Interviewer: A methionine in a long loop sits at the heart of this site on an EthD domain-containing protein from Mycobacteriales. Against it lies the second helix of a 91-residue minibinder.

The target is: MPDNIVRAILIAHVQPKDNLEDEFNRWYDDIHIPQVVDRIAGVVSGKRYRYAEEQLVDASGAPPTRYLTMYEIETHDLADTVDRLGAALTDGTLDMSESLDTENQPPILHFYGSVSS

The starting binder is: SPLERFERGAARIHRSFIRLYRTPGISEELRQAVLFNMIMVMHKVRKVLKAAEEAGGGDSEEFKRAAREVLASGREIVASLRRAVEEELAQ

Modelled complex:
Amino acid sequence: MPDNIVRAILIAHVQPKDNLEDEFNRWYDDIHIPQVVDRIAGVVSGKRYRYAEEQLVDASGAPPTRYLTMYEIETHDLADTVDRLGAALTDGTLDMSESLDTENQPPILHFYGSVSS
Amino acid sequence: SPLERFERGAARIHRSFIRLYRTPGISEELRQAVLFNMIMVMHKVRKVLKAAEEAGGGDSEEFKRAAREVLASGREIVASLRRAVEEELAQ
Repeated sequence: MPDNIVRAILIAHVQPKDNLEDEFNRWYDDIHIPQVVDRIAGVVSGKRYRYAEEQLVDASGAPPTRYLTMYEIETHDLADTVDRLGAALTDGTLDMSESLDTENQPPILHFYGSVSS
Repeated sequence: SPLERFERGAARIHRSFIRLYRTPGISEELRQAVLFNMIMVMHKVRKVLKAAEEAGGGDSEEFKRAAREVLASGREIVASLRRAVEEELAQ
């Protein structure tokens, strides 16, 4: 049987609550990404980005969130990795922060599989 | 016991979130809102349980107040999301 590694990314669009941005950034950098990478089999890295002021076209509306995290995934079974992340988000594996906005601009998570191996 | 009642109430709230999350035909936006509200409510549940464990039990008045508050909040959030799901499906 060929030993194929599936490569994918998770794009997480995330927003801090008003006035909790510093707490959100500290939690995300110091706790959340390290825990996801360390505790979720298949997630190999995470890197954070902020919505840039430089854009190709002047936006008439705000982006869905100011922050984006890209996680790199290398796994033999992407569905299993997705299930593990879902469980970890709800079962106490990951420490969550009250600074995360779940009301006004709630998180949006999408997985993308590599078009090429 | 107050701890057992809290655990049963939290389990009921969790099942309610799961039912809403699995509702066919709702938008991705609403489904993700259900998911992340569930995540945050269950996080608060775990904090209450951890505090009870560190205090050596679930009989203190502090625990009982925190437990009531988390369950009331969780039930209110579930009710609000249930209404949103019903409204979206009615369209």

How do they meet?

Designer: Every structure here is predicted, and every effect comes from a computed assessment of the interface, not a measurement. The binder's Ile39, Met40 and His43 gather around that methionine, Met96. Toward one end of the helix, Gln32 and Phe36 meet the target's strand at Ile108 and Leu109; toward the other, Arg46 reaches the target's Thr90. All the mutations fall on this binder helix.

Interviewer: Does R46N make the binder stickier?

Designer: No, it is predicted to be less sticky. Arg46 hydrogen-bonds to the backbone of target Thr90 and rests against Asp91 and Gly92. The asparagine candidate has no reliable pose, so the cause is unclear.

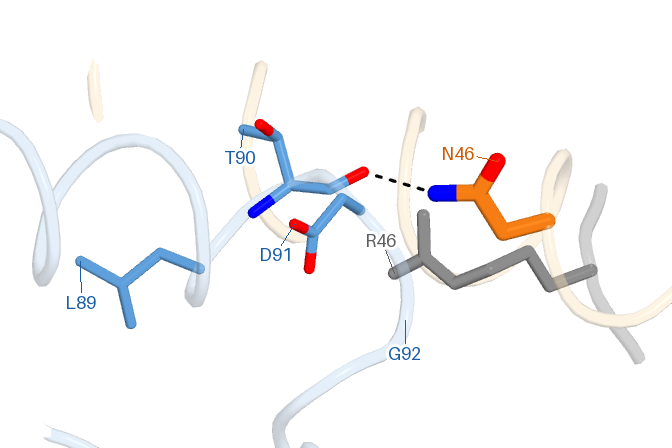
R46N near Thr90, Asp91 and Gly92, with the old side chain gray, the new one orange and target residues blue. In every panel, a dashed line is a polar contact in that particular model; the text counts only contacts that most of the models share.

Interviewer: How does R46Y stack up against the starting design?

Designer: Behind it in predicted binding. The complex is again uncertain. A rigid ring may fit poorly where the target's helix turns into a loop.

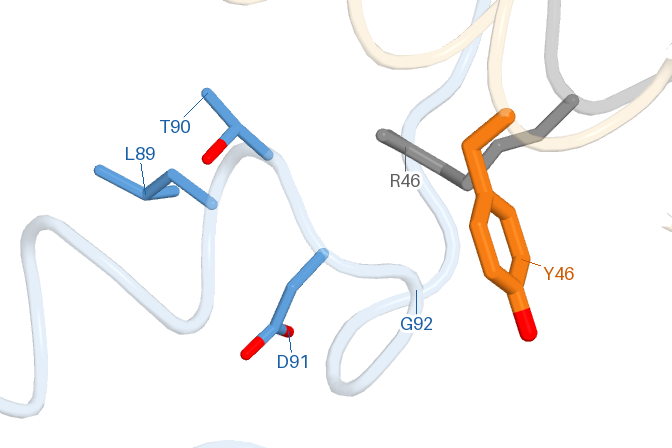
R46Y beside target Thr90, Asp91 and Gly92.

Interviewer: Is binding enhanced by F36D?

Designer: No, modelled binding is greatly diminished. Phe36 nestles against target Thr102, Pro107 and Leu109, while aspartate leaves the binder without a convincing placement. Burying a charge on that largely nonpolar patch is probably costly.

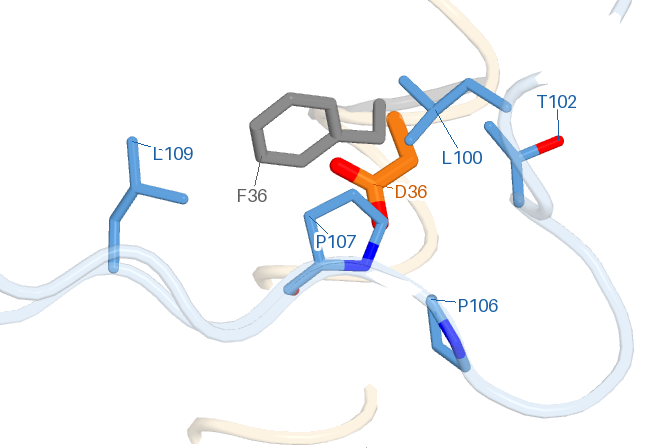
F36D laid onto the earlier pose, with target Thr102, Pro107 and Leu109.

Interviewer: What do you expect from M40Y with M42L?

Designer: Probably much weaker binding. Met40 lies against target Met96 and Glu98, whereas Met42 only grazes Thr90. No dependable pose emerges. Tyrosine may be too bulky for the loop, but either mutation could be responsible.

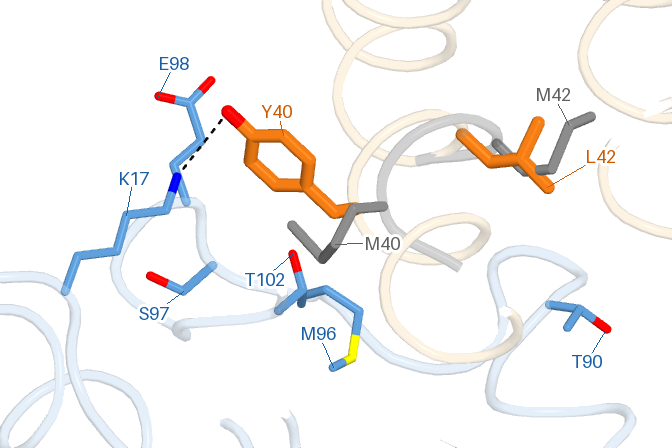
M40Y and M42L with target Thr90, Met96 and Glu98.

Interviewer: Should A33R be considered a downgrade?

Designer: No, a predicted upgrade, and it becomes the working design. Neither alanine nor arginine makes a steady target contact here, although the binder's His43 gains packing against target Asp95. The contacts don't readily explain the gain.

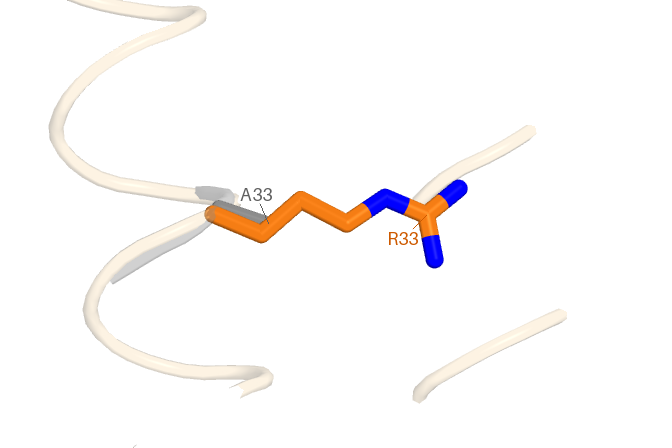
A33R, with no target residue close enough to draw.

Interviewer: Do Q32R and F36W together make it stickier?

Designer: Yes, stickier in the prediction, and both carry forward. Trp36 keeps phenylalanine's contacts, adds target Leu89, Leu100 and Pro106, and hydrogen-bonds to the Pro107 backbone. Its larger ring system offers both more surface and an NH donor. Arg32 still touches target Ile108, adds Pro106, and trades glutamine's backbone bond at Leu109 for one at Pro107. The binder's Arg33 also now meets target Glu103. The two mutations' shares can't be separated here.

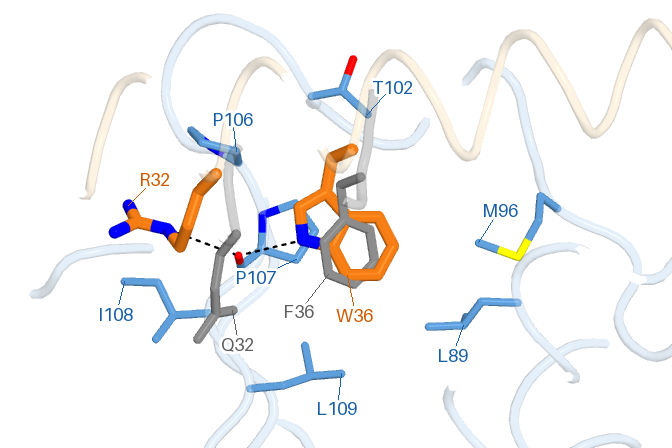
F36W and Q32R against target Leu89, Pro106, Pro107, Ile108 and Leu109.

Interviewer: How does R32M with M40Y compare with that working design?

Designer: Far behind it in computed binding. Arg32 holds the target's Pro106 to Ile108 stretch and Met40 touches Met96 and Thr102, but this candidate can't be placed reliably. Both candidates with Tyr40 fare badly, which casts suspicion on it without isolating it.

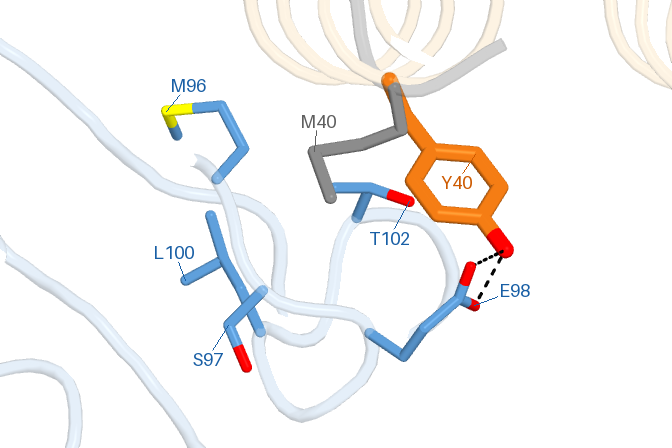
M40Y near target Met96, Glu98 and Thr102.

Interviewer: Do R33K and W36Y enhance binding?

Designer: No, they are predicted to diminish it. Lysine preserves Arg33's salt bridge to target Glu103. Tyrosine keeps only target Thr102 and Pro107, losing the leucines, Pro106 and the backbone bond. That smaller footprint is the likelier cause, despite some new packing by the binder's Ile39 and Arg46.

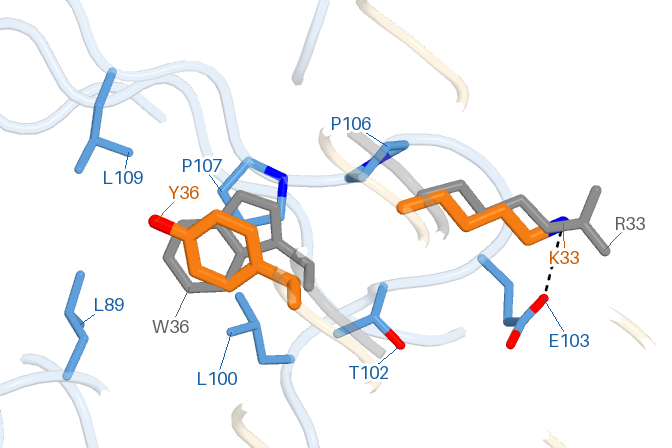
W36Y and R33K with target Leu100, Thr102, Glu103 and Pro107.

Interviewer: What is the expected outcome of R32L with W36H?

Designer: Probably a steep loss of binding. Both outgoing residues hydrogen-bond to the target's Pro107 backbone, and their replacements yield no trustworthy pose. Leucine's side chain can't donate such a bond, and histidine offers less nonpolar surface than tryptophan, so both may contribute.

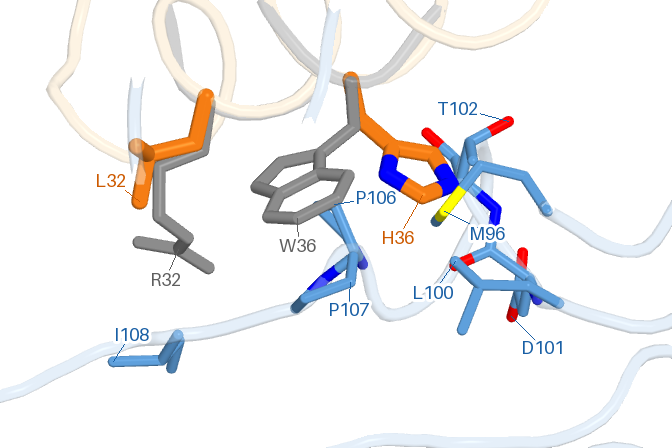
W36H and R32L laid onto the earlier pose, near target Pro106, Pro107 and Ile108.

Interviewer: Would R33M count as a downgrade?

Designer: Yes, a large predicted downgrade. Methionine merely brushes the target, the Glu103 salt bridge disappears, and the binder's Asn37 loses its hydrogen bonds to Thr102 and Glu103. Since lysine keeps that bridge, positive charge seems to matter more than length alone.

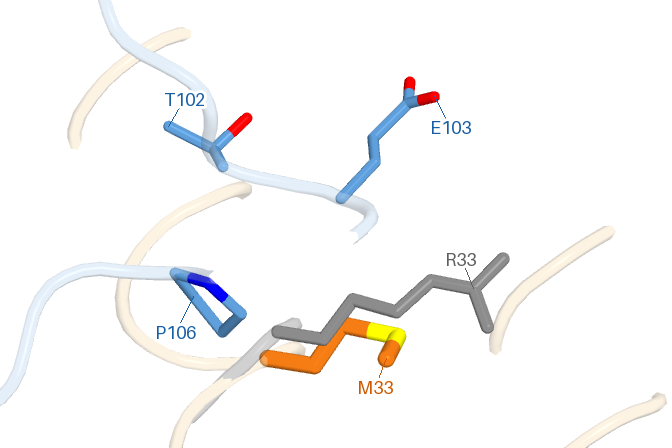
R33M beside target Thr102, Glu103 and Pro106.

Interviewer: Is the binder stickier with R32S?

Designer: No, less sticky, as modelled. Ser32 retains the contact with target Pro106 and the bond to the Pro107 backbone, but lets go of Ile108. Farther along, the binder's His43 loses its bond to the Met96 backbone. Arginine's reach appears useful.

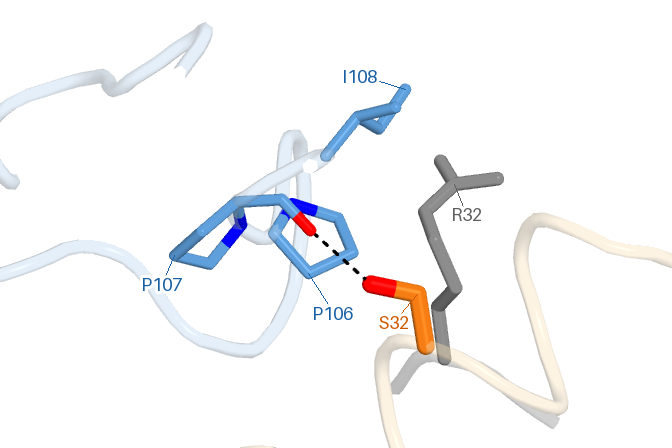
R32S with target Pro106, Pro107 and Ile108.

Interviewer: Where does W36I stand against the working design?

Designer: Far behind in predicted binding. Tryptophan spans the target's patch of leucines and prolines, while isoleucine gives no settled pose. Being hydrophobic is apparently insufficient without a broad, flat ring.

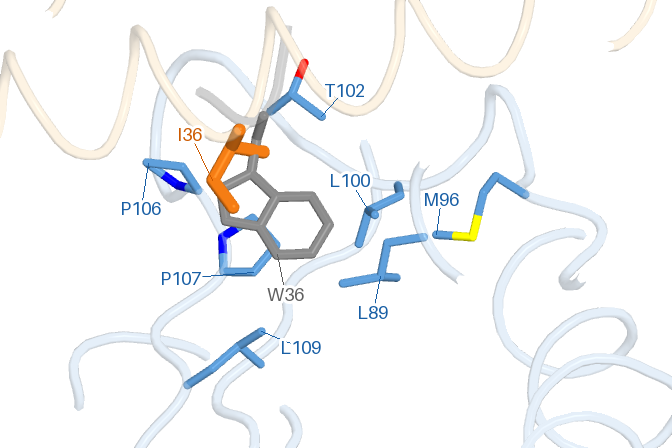
W36I among target Leu89, Leu100, Pro107 and Leu109.

Interviewer: Is binding enhanced by R33E with N37D?

Designer: No, computed binding is diminished. Arg33's salt bridge to target Glu103 goes, as do Asn37's hydrogen bonds to Thr102 and Glu103, and both new residues only skim Thr102. Arg32 also loses its bond to target Pro107. Glu103 plausibly repels the added acids.

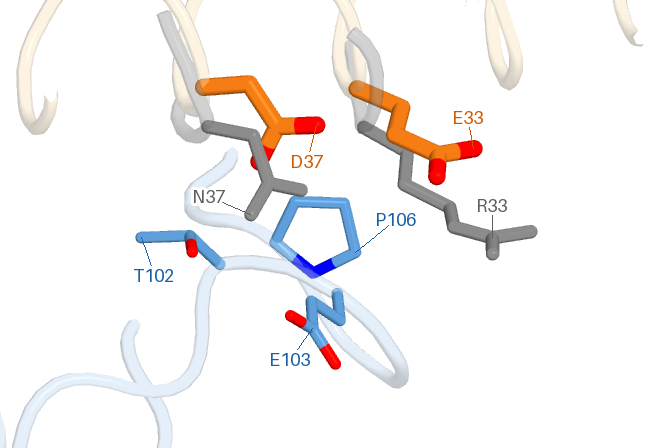
R33E and N37D near target Thr102 and Glu103.

Interviewer: What should we expect from R32I with I39Y?

Designer: Probably greatly diminished binding. Ile32 keeps only target Pro106, giving up Ile108 and the Pro107 bond. Tyr39 touches target Leu89 and Thr90, just as isoleucine does. Meanwhile Trp36 loses target Leu100 and Asn37 its bond to Glu103, suggesting that one or both mutations disturb the helix's seating.

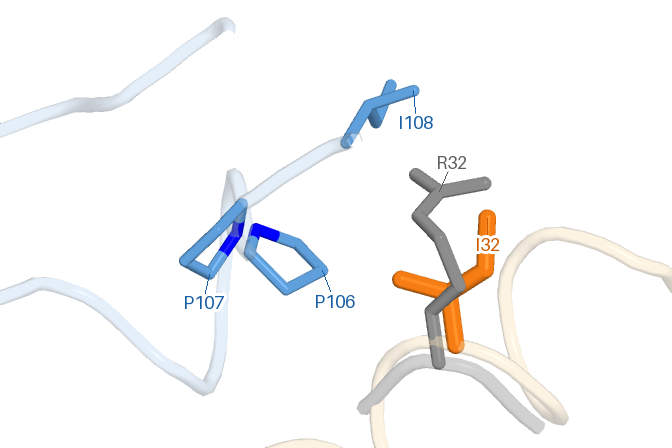
R32I beside target Pro106, Pro107 and Ile108.

Interviewer: Is E29L a downgrade?

Designer: No, an upgrade in the prediction, and it joins the working design. Glutamate hardly reaches target Asn104 and Pro106, whereas leucine settles against Pro106. A nonpolar side chain probably suits that ring better, and the gain comes even though Arg32 loses its bond to the target's Pro107 backbone.

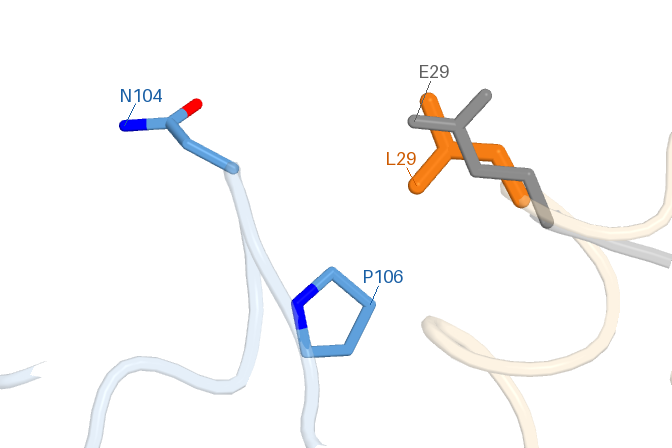
E29L with target Asn104 and Pro106.

Interviewer: Does M40H make it stickier?

Designer: No, it is expected to be less sticky. Met40 leans on target Met96, while histidine loses that contact and only grazes Glu98 and Thr102. A flexible, nonpolar chain seems to fit this loop better than a ring, consistent with the Tyr40 candidates.

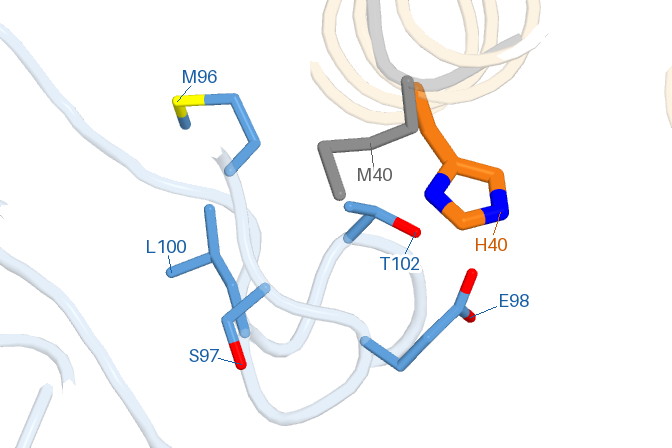
M40H near target Met96, Glu98 and Thr102.

Interviewer: How does R32S with W36V stack up?

Designer: Far behind the working design in modelled binding. Arg32 and Trp36 cover the target from Pro106 to Leu109, and the smaller pair finds no clear pose. Serine alone is already unfavorable, and valine probably shares isoleucine's shortcomings at position 36.

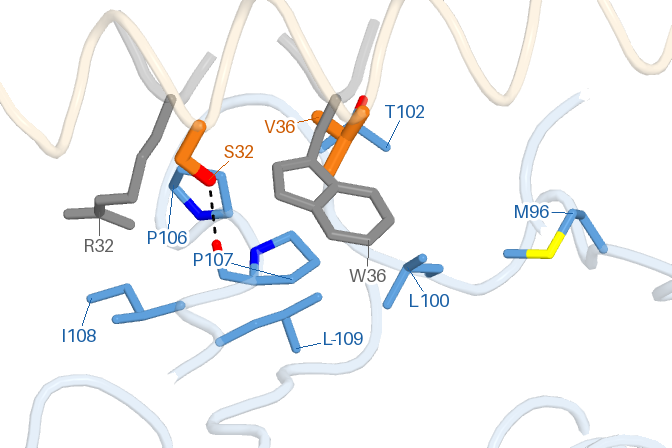
W36V and R32S with target Pro106, Pro107, Ile108 and Leu109.

Interviewer: Do L29F and R46S enhance binding?

Designer: Yes, predicted binding is enhanced, and both are kept. Phe29 retains target Pro106 and adds Asn104; aromatic rings often pack well against proline. Ser46 stays against target Asp91 and bonds to the Thr90 backbone, where arginine in the preceding design bonds to Asp91's. So position 46 can make a backbone bond without a long side chain, though neither mutation can take sole credit.

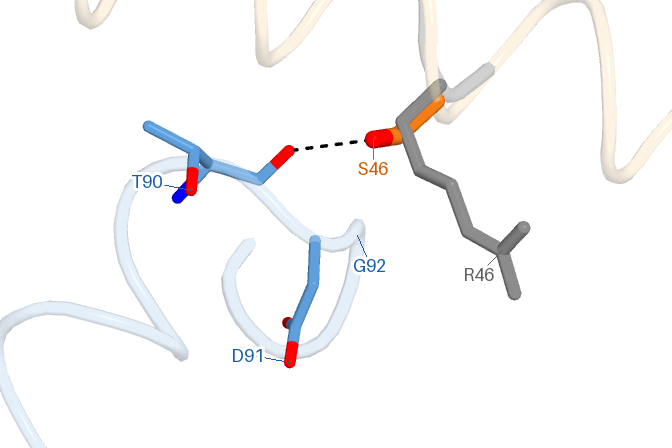
R46S beside target Thr90, Asp91 and Gly92.

Interviewer: What is the expected outcome of N37T with H43R?

Designer: Probably much poorer binding. Thr37 loses asparagine's hydrogen bonds to target Thr102 and Glu103. Arg43 gains a salt bridge to target Asp95 and keeps histidine's bond to the Leu94 backbone, but loses the one to Met96. The lost hydrogen bonds may outweigh the new charge pair.

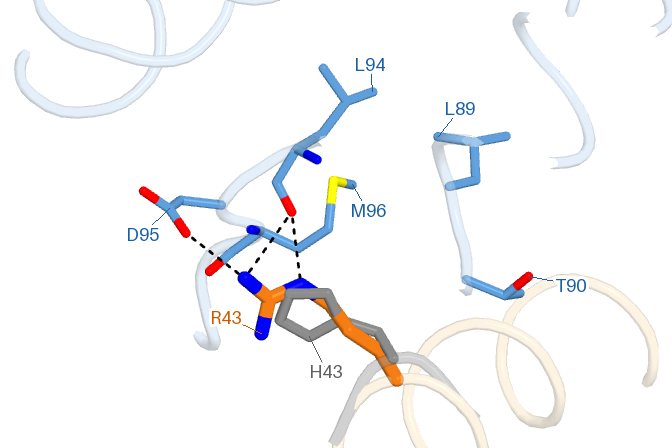
H43R with target Leu94, Asp95 and Met96.

Interviewer: Which design comes out best overall?

Designer: The one carrying E29F, Q32R, A33R, F36W and R46S relative to the start. It is predicted to bind far better than the starting binder, with a confidently modelled interface.

Its sequence is: SPLERFERGAARIHRSFIRLYRTPGISEFLRRRVLWNMIMVMHKVSKVLKAAEEAGGGDSEEFKRAAREVLASGREIVASLRRAVEEELAQ

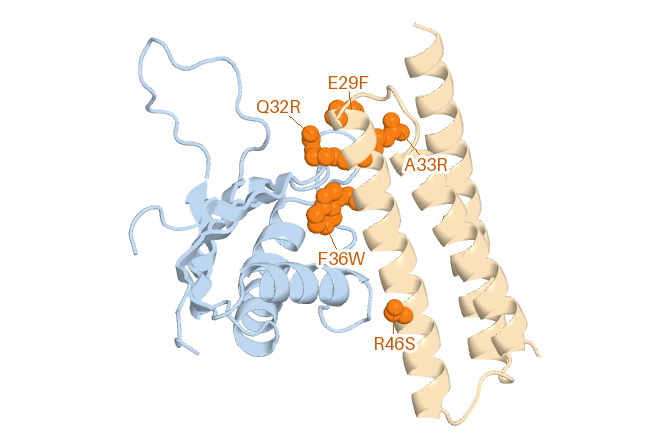
The whole final complex, with the target pale blue, the binder pale orange and side chains that differ from the start as orange spheres.

Interviewer: So what does this target want from a binder?

Designer: The predictions favor a broad aromatic at binder position 36, with tryptophan covering target Leu100, Thr102, Pro107 and Leu109 and bonding to the backbone. Nearby, they favor a nonpolar residue at 29 against target Pro106, and arginine at 32 reaching Ile108. The target's Glu103 is best met by a positive charge at 33, with Asn37 hydrogen-bonding alongside.

Farther along the helix, the favored design has flexible Met40 and backbone-bonding His43 at target Met96, with Ile39 against Leu89 and Thr90. Serine serves at 46, at least alongside Phe29. The binder's Lys44 and Lys47 pair with target Glu98 and Asp95, though no candidate tests them.

The predictions argue against small or charged residues at 36, losing the positive charge at 33, acids facing target Glu103, a shortened side chain at 32, rings at 40, and asparagine or tyrosine at 46.